Binder design against an ABM domain-containing protein

Target sequence: MTAPVRVVRLLRVRDGREADFVAAYQGVSERARGFPGHLGEQLCRSLDDPAQWLLTSEWESAEAVGRWRTDPAHTALVEPLNACLHDDRWTGLFHIMAPAGARAVPTSGSGTAPGGPGTP

Starting binder: MSERERRRRERFERARARAAEVEAALRAIYGDDVRVEVEPEPALGDDSPPLVNVRTIRRTGDGAHRTFLPFAADELDAPDIVGITAAFVND

Predicted structure:
């Protein structure tokens, strides 16, 4: 009955640990994709500050995220990821407050160069 | 006062009361190890539930882990909300 949520983590990766961080993320992501209520995730790197990374995931509910983060295996699973990070971290949980209308993929123009952004 | 305004005030007061309960529970768990702020926020629209913003700061080595968890007021009634919040704080 609860709306889906997004987890956002703003993380700083220690210099020289980037490959280890990505490898650790792949292991966490593989486990998360099989976990009930997980809808998707992305790992992103700042274009402006290469030490700054963004980890975001979508979940069916806050309760689903809670089960994932309190699963007995979770701490050991994420430890190699956290070992690559500077100590400063930010984690936020967000309600997905309904998109403006359903997100339908427009099917006008199957050979699509867009006619321009903002065409009504 | 309009019926719409009365409903908004009523929802906000319930959210404020629940926020106080959640804040007390989190402070009992963490004591001085984690700073906890819990603040109700008015609803974005007339028919939306108000939010309760849970903010924490935990010292981690030479830095800090900051969390921001804006729950809807009805989510605070979930029996595991304190455990869910703690899982974010401890990570």
């Amino acid at each position: 009955m609860t709306a889906p949520v997004r987890v956002v983590r703003l993380l700083r990766v220690r210099d020289g640990r980037e490959a280890d961080f990505v490898a650790a993320y792949q292991g966490v992501s593989e486990r998360a994709r099989g976990f009930p209520g997980h809808l998707g995730e992305q790992l992103c790197r700042s274009l402006d500050d290469p030490a700054q990374w963004l980890l975001t995931s979508e979940w069916e509910s806050a309760e689903a995220v809670g089960r994932w983060r309190t699963d007995p295996a979770h701490t050991a699973l994420v430890e190699p990821l956290n070992a690559c990070l500077h100590d400063d971290r930010w984690t936020g949980l967000f309600h997905i407050m309904a998109p403006a209308g359903a997100r339908a993929v427009p099917t006008s123009g199957s050979g699509t160069a867009p006619g321009g952004p903002g065409t009504p | 006062m309009s019926e719409r305004e009365r409903r908004r005030r009523e929802r906000f007061e319930r959210a404020r009361a629940r926020a106080a309960e959640v804040e007390a529970a989190l402070r009992a768990i963490y004591g001085d190890d984690v700073r906890v702020e819990v603040e109700p926020e008015p609803a974005l629209g007339d028919d939306s539930p108000p939010l309760v913003n849970v903010r924490t700061i935990r010292r981690t080595g030479d830095g800090a882990h900051r969390t921001f968890l804006p729950f809807a007021a009805d989510e605070l009634d979930a029996p595991d909300i304190v455990g869910i919040t703690a899982a974010f704080v401890n990570d």

Every structure and outcome here is a computed prediction, with no laboratory measurement behind it.

1. The effect of the binder mutations Asp62 to Thr and Ile84 to Met on predicted binding is detrimental. In the starting design, loop residue Asp62 hydrogen-bonds through its backbone to target Asp87, and Ile84, in the second helix, lies against target Gly66. The mutant has no reliable docked structure, so the cause is unclear. The start remains the working design.

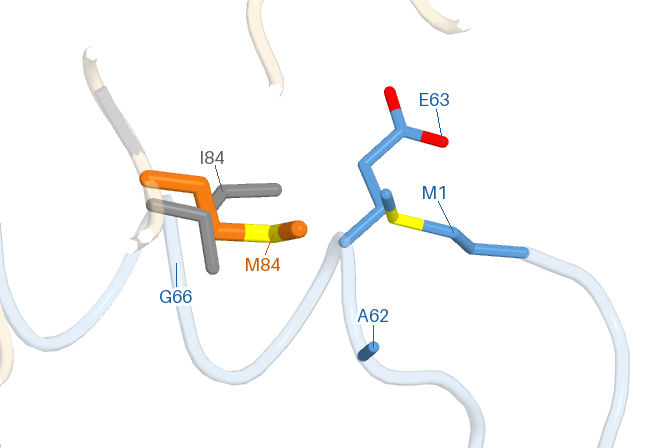
Ile84 to Met near target Ala62, Glu63 and Gly66, with the old side chain gray, the new one orange and target residues blue. Here and below, any dashes link polar atoms that lie close in one sampled model; some don't hold up in repeat predictions, and the text doesn't count them.

2. Introduced into the binder's third strand, Phe68 to Leu and Pro70 to Phe greatly improve predicted binding. Leu68 preserves the packing on target Trp90 and the backbone bonds to target Thr91 and Leu93. Pro70 only rested on target Leu93, whereas Phe70 also pairs with its backbone and reaches target Phe94. Proline has no amide hydrogen to donate, so replacing it plausibly extends the pairing between binder and target strands, although neither mutation is tested alone. This mutant becomes the working design.

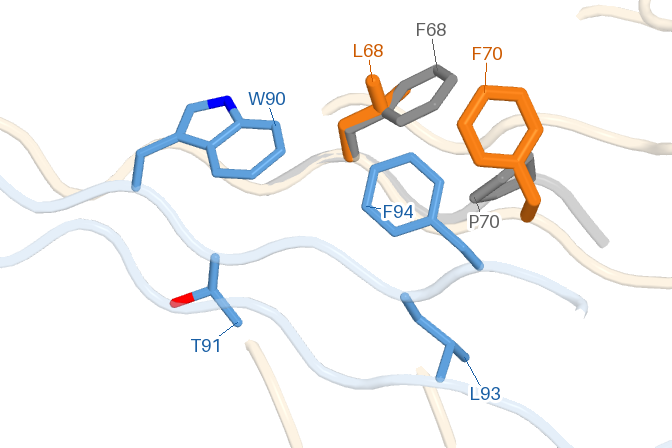
Phe68 to Leu and Pro70 to Phe beside target Trp90, Thr91, Leu93 and Phe94.

3. Phe70 to Met and Phe88 to Met on the binder: predicted binding is sharply down against the working design. Phe88, in the second helix, spans target Val7, Val65, Arg69, Thr91 and Leu93, bridging the target's sheet and a helix. Met88 loses Thr91 and Leu93 from that set, and Met70 keeps its backbone bond but stops packing on target Leu93. Flexible methionines may cover this surface less well than flat rings.

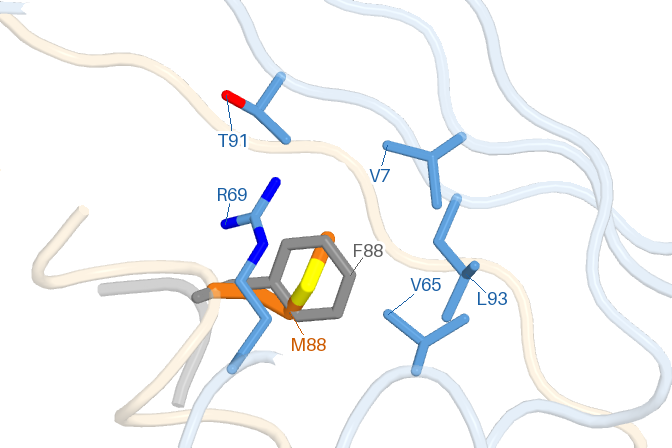
Phe88 to Met among target Val7, Val65, Arg69, Thr91 and Leu93.

4. For the mutant with Ala43 to Pro, Glu75 to Gly, Ile84 to Val and Ala87 to Val, predicted affinity falls far below the working design's. Beforehand, Ala43 has no stable contact, Glu75 touches target Thr2, Ile84 meets target Ala62 and Gly66, and Ala87 sits against target Arg69. No dependable complex emerges. Valine favors helices less than alanine does, but the loop mutations at 43 and 75 could also be responsible.

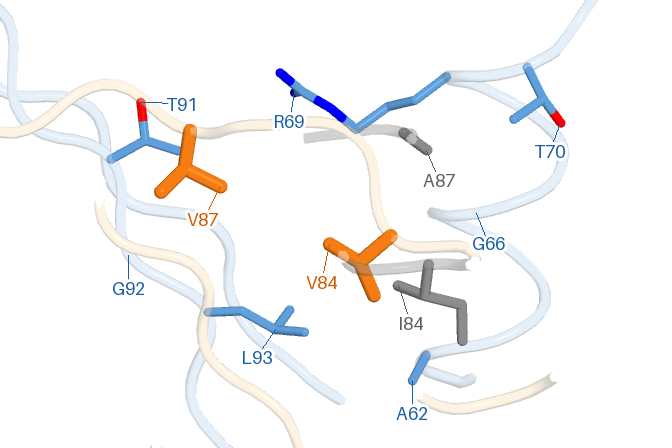
Ile84 to Val and Ala87 to Val, overlaid on the earlier pose near target Ala62, Gly66, Arg69 and Thr70.

5. Leu44 to Met with Ala87 to Met, against the working design: a large predicted advantage to the working design. Loop residue Met44 gains contact with target Met97. Met87 trades alanine's packing and backbone bond with target Arg69 for contact with target Gly66 and Thr70, while binder Ile84 loses target Gly66 and binder His65 loses target Thr91. The longer side chain at 87 may disturb how the helices meet.

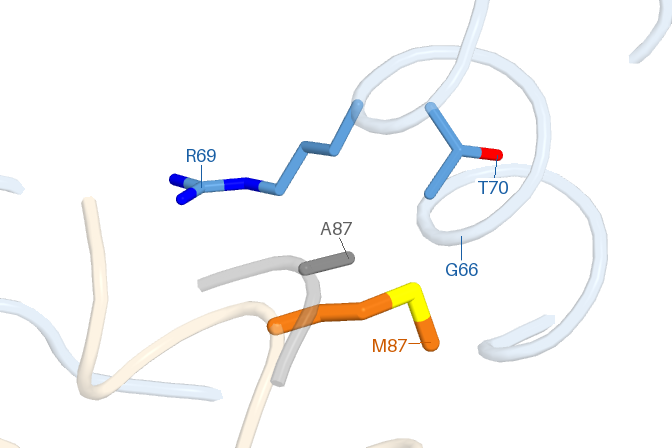
Ala87 to Met beside target Gly66, Arg69 and Thr70.

6. The predicted effect of Asp62 to Asn, Arg66 to Tyr, Leu69 to Phe and Glu75 to Gln is strongly detrimental. Asn62 removes a negative charge near target Asp87, which might be expected to help. Arg66 and Leu69, however, belong to the pairing strand, the former backbone-bonded to target Arg89 and Thr91 and the latter resting on target Leu93. Bulky rings may fit poorly there, but the mutant's placement is too uncertain to tell.

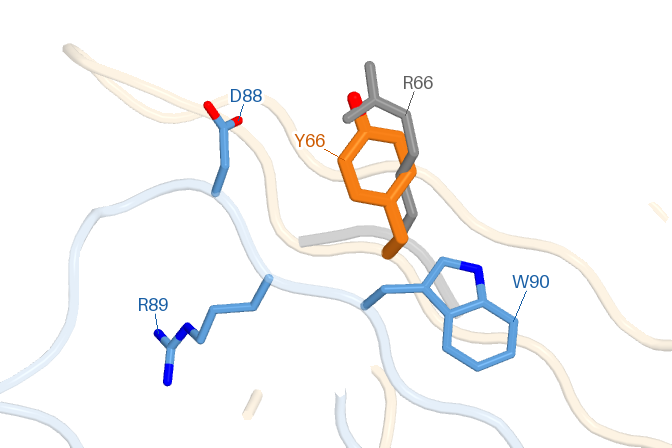
Arg66 to Tyr, overlaid on the earlier pose beside target Asp88, Arg89 and Trp90.

7. In this binder, Leu68 to Pro and Ile84 to Phe severely impair predicted binding. No credible complex is obtained. Leu68 pairs with the backbone of target Thr91 and Leu93, and proline cannot supply its amide hydrogen, a likely cause of the loss. Phe84 may also be too large for the space beside target Ala62 and Gly66.

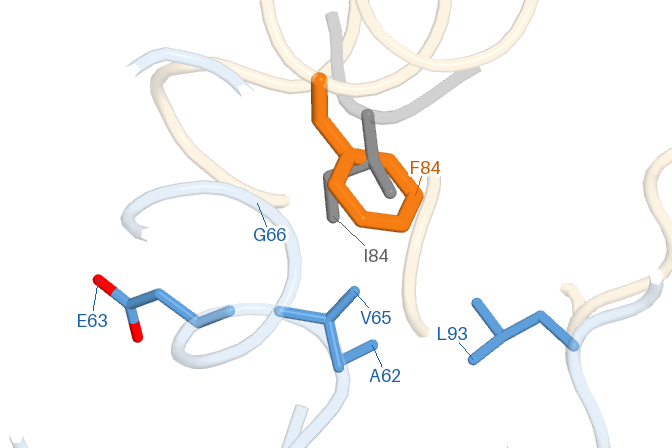
Ile84 to Phe near target Ala62, Glu63, Val65 and Gly66.

8. Phe70 to Leu and Ala72 to Gln on the binder: predicted binding is down against the working design. Leu70 retains the backbone bond to target Leu93 but loses the ring's packing on target Leu93 and Phe94. Gln72 still touches target His95, without alanine's backbone bond to it. Either loss could loosen this end of the strand.

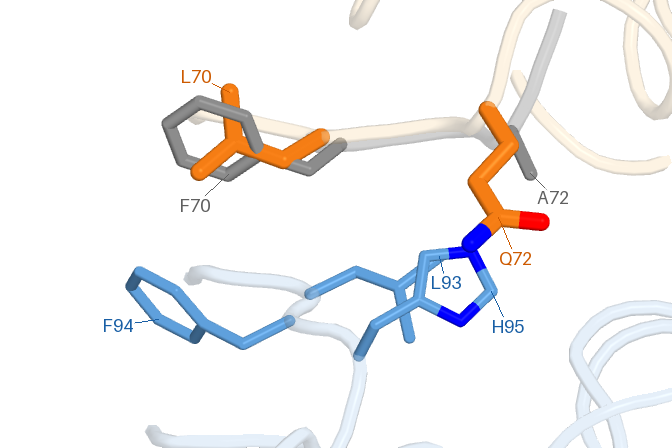
Phe70 to Leu and Ala72 to Gln beside target Leu93, Phe94 and His95.

9. With Ala43 to Val, His65 to Gln, Phe70 to Met and Phe88 to Tyr, predicted affinity falls relative to the working design. Position 43 still has no stable target contact. Gln65 gives up histidine's hydrogen bond and packing with target Thr91, Met70 again loses side-chain contact with target Leu93, and Tyr88 no longer packs on target Val7 or Leu93. Its hydroxyl may be awkward in this largely nonpolar site.

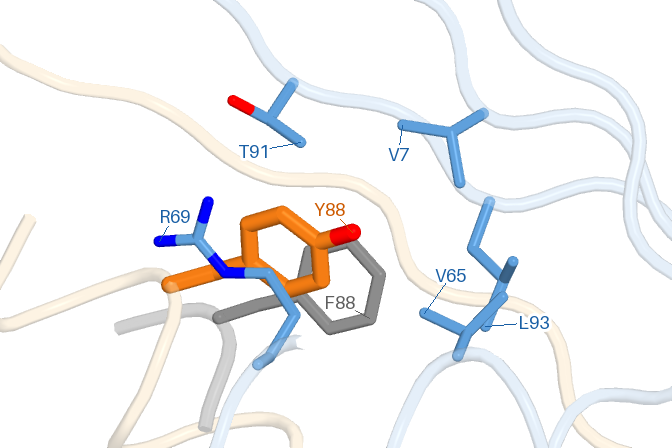
Phe88 to Tyr among target Val7, Val65, Arg69, Thr91 and Leu93.

10. Leu51 to Trp with Phe70 to Gln, against the working design: predicted advantage to the mutant. In the binder's second strand, Leu51 touched only target His95, while the broader Trp51 also covers target Met97. Gln70 stops packing on target Leu93 but keeps the backbone bond and the contact with target Phe94. The added tryptophan surface may explain the gain, and a ring at 70 appears dispensable in this combination. This mutant becomes the working design.

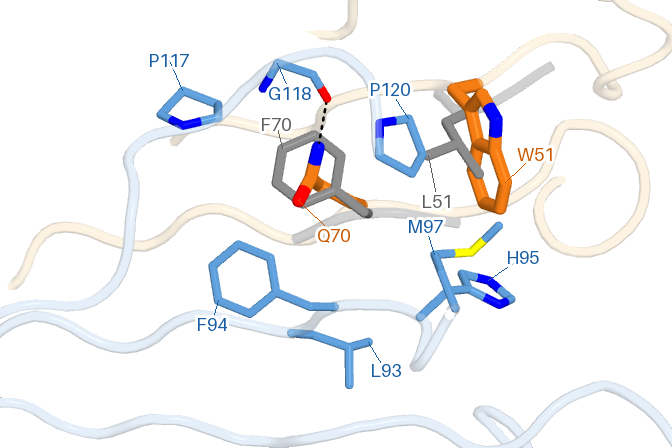
Leu51 to Trp and Phe70 to Gln near target Leu93, Phe94, His95 and Met97.

11. The effect of Thr67 to Lys, Leu68 to Phe, Asp80 to Thr and Thr85 to Val on predicted binding is favorable. Lys67 packs on target Thr91, which threonine only grazed, and the restored Phe68 makes the same contacts as leucine. In the helix, Thr80 removes a negative charge and just brushes target Glu63, while Val85 has no stable target contact. Binder Arg66 gains a salt bridge to target Asp88, and binder His65 shifts its hydrogen bond from target Thr91 to Arg89. Better charge matching may contribute, though no single mutation can be credited. All four pass into the working design.

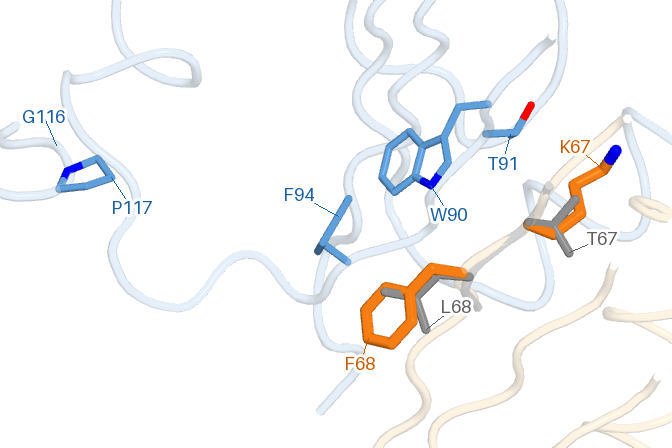
Thr67 to Lys and Leu68 to Phe beside target Trp90, Thr91 and Phe94.

12. Together, Gly61 to Ala, Ala64 to Asp, Leu69 to Ala and Phe88 to Tyr greatly impair predicted binding. Ala61 loses a faint contact with target Asp87, and Ala69 still touches target Leu93. Asp64 loses alanine's backbone bonds to target Asp88 and Arg89, and binder Arg66 loses its salt bridge. Repulsion from target Asp87 and Asp88 may fray this end of the strand. Tyr88 loses target Val65 but hydrogen-bonds to the backbone of target Gly92 and Leu93, which does not rescue the combination.

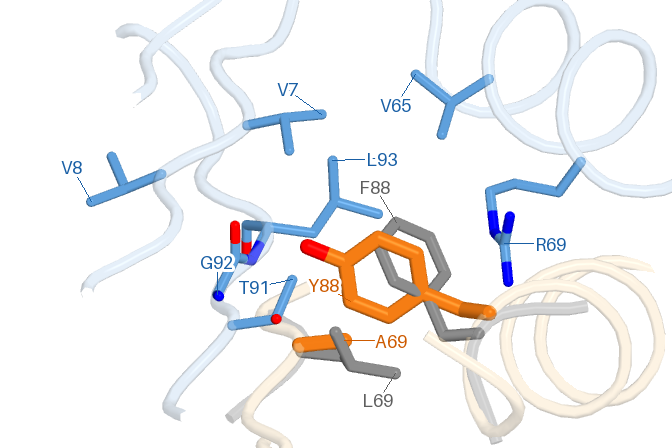
Leu69 to Ala and Phe88 to Tyr near target Val7, Val65, Arg69, Gly92 and Leu93.

13. Ala87 to Leu and Phe88 to Val on the binder: predicted binding is far below the working design's. The mutant cannot be placed with confidence. Valine is probably too short to fill the site that Phe88 occupies, while leucine adds bulk where alanine only skims target Gly66, Arg69 and Thr70.

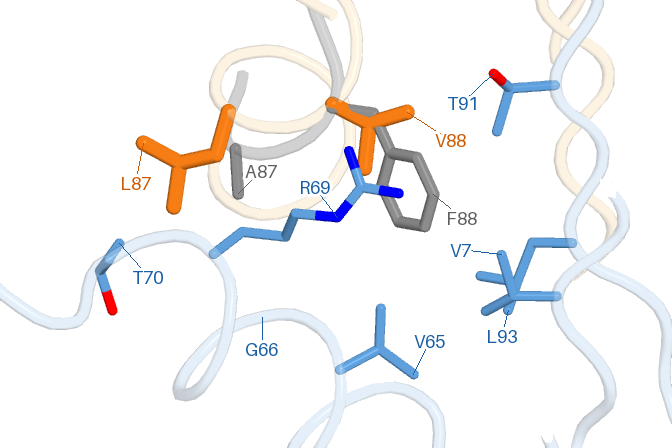
Ala87 to Leu and Phe88 to Val near target Val7, Val65, Gly66, Arg69 and Thr70.

14. For the mutant with Ala64 to Pro, His65 to Thr, Ala72 to Asn and Phe88 to Ala, predicted affinity drops steeply. Pro64 loses the backbone bond to target Asp88, Thr65 loses target Arg89, and Asn72 keeps only a glancing contact with target His95. Ala88 touches target Arg69 alone. Weakened strand ends and a vacated hydrophobic site probably add up.

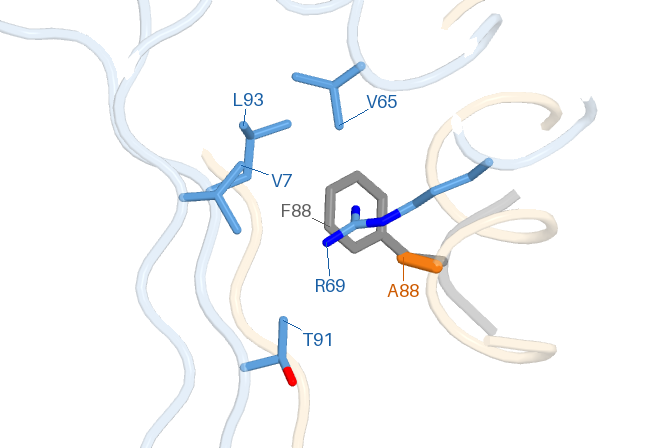
Phe88 to Ala among target Val7, Val65, Arg69, Thr91 and Leu93.

15. Arg66 to Lys with Asp91 to Glu, against the working design: roughly a tie in predicted binding. Lys66 keeps the backbone pairing but loses the salt bridge to target Asp88. At the binder's C terminus, Glu91 preserves the salt bridge to target Arg69, and its extra length allows a hydrogen bond to target His74 and packing on target Val78. Gain and loss may cancel. The working design is unchanged.

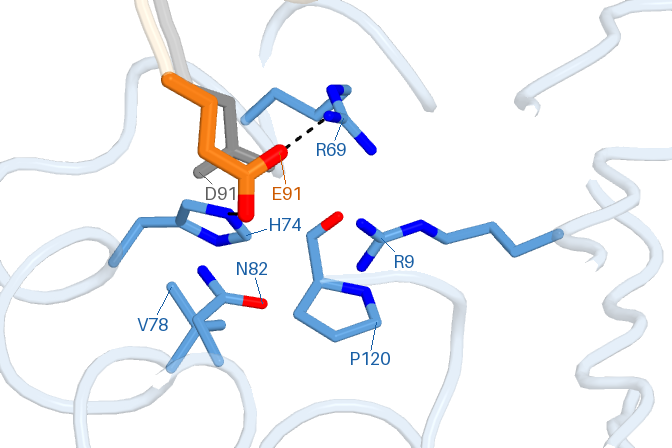
Asp91 to Glu near target Arg9, Arg69, His74 and Val78.

16. The predicted effect of Gly63 to Asn and His65 to Trp is strongly detrimental. Gly63 begins the pairing strand close to target Asp87 and Asp88, while His65 hydrogen-bonds to target Arg89 and the backbone of target Asp87. Losing glycine's flexibility or adding tryptophan's bulk could disrupt this region, but the mutant yields no trustworthy complex to show which.

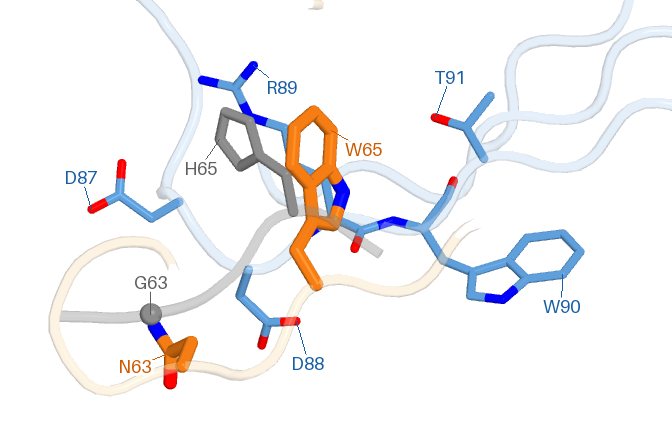
Gly63 to Asn and His65 to Trp beside target Asp87, Asp88, Arg89, Trp90 and Thr91.

The best design overall is mutant 11, with a confidently modelled interface and far better predicted binding than the start. Its net mutations are Leu51 to Trp, Thr67 to Lys, Pro70 to Gln, Asp80 to Thr and Thr85 to Val.

Final binder: MSERERRRRERFERARARAAEVEAALRAIYGDDVRVEVEPEPALGDDSPPWVNVRTIRRTGDGAHRKFLQFAADELDAPTIVGIVAAFVND

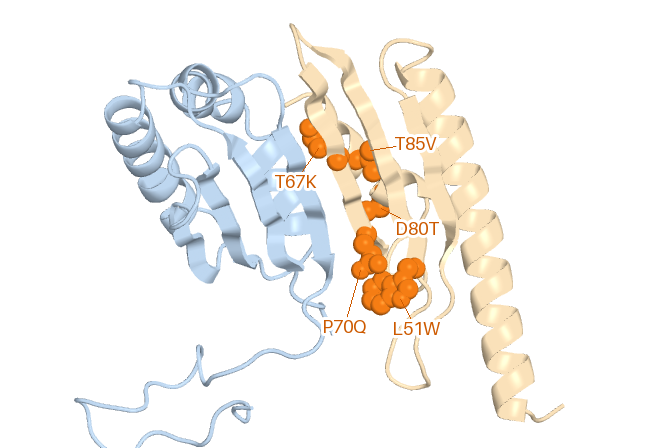
The final complex, with the target pale blue, the binder pale orange and side chains that differ from the start as orange spheres.

The predictions favor a binder strand that pairs along target residues 88 to 95, using the backbone at binder positions 64, 66, 68, 70 and 72. Avoid proline in this stretch, and acidic side chains at 64 near target Asp87 and Asp88. The best combination has Gly63, alanine at 64 and 72, polar His65, basic residues at 66 and 67, and Leu69 and Phe71 against target Leu93. Position 68 accepts Phe or Leu against target Trp90, position 70 accepts Phe or Gln, and a broad aromatic at 51 covers target His95 and Met97.

On the binder's helix, the predictions favor Phe88 reaching target Val7, Val65, Arg69, Thr91 and Leu93, with Ile84 and a small Ala87 against the target helix. Every mutant that replaces one of these fares worse in prediction, although always alongside other mutations, so keeping them is the cautious choice. Position 91 appears to suit an acidic side chain, Asp or Glu, paired with target Arg69.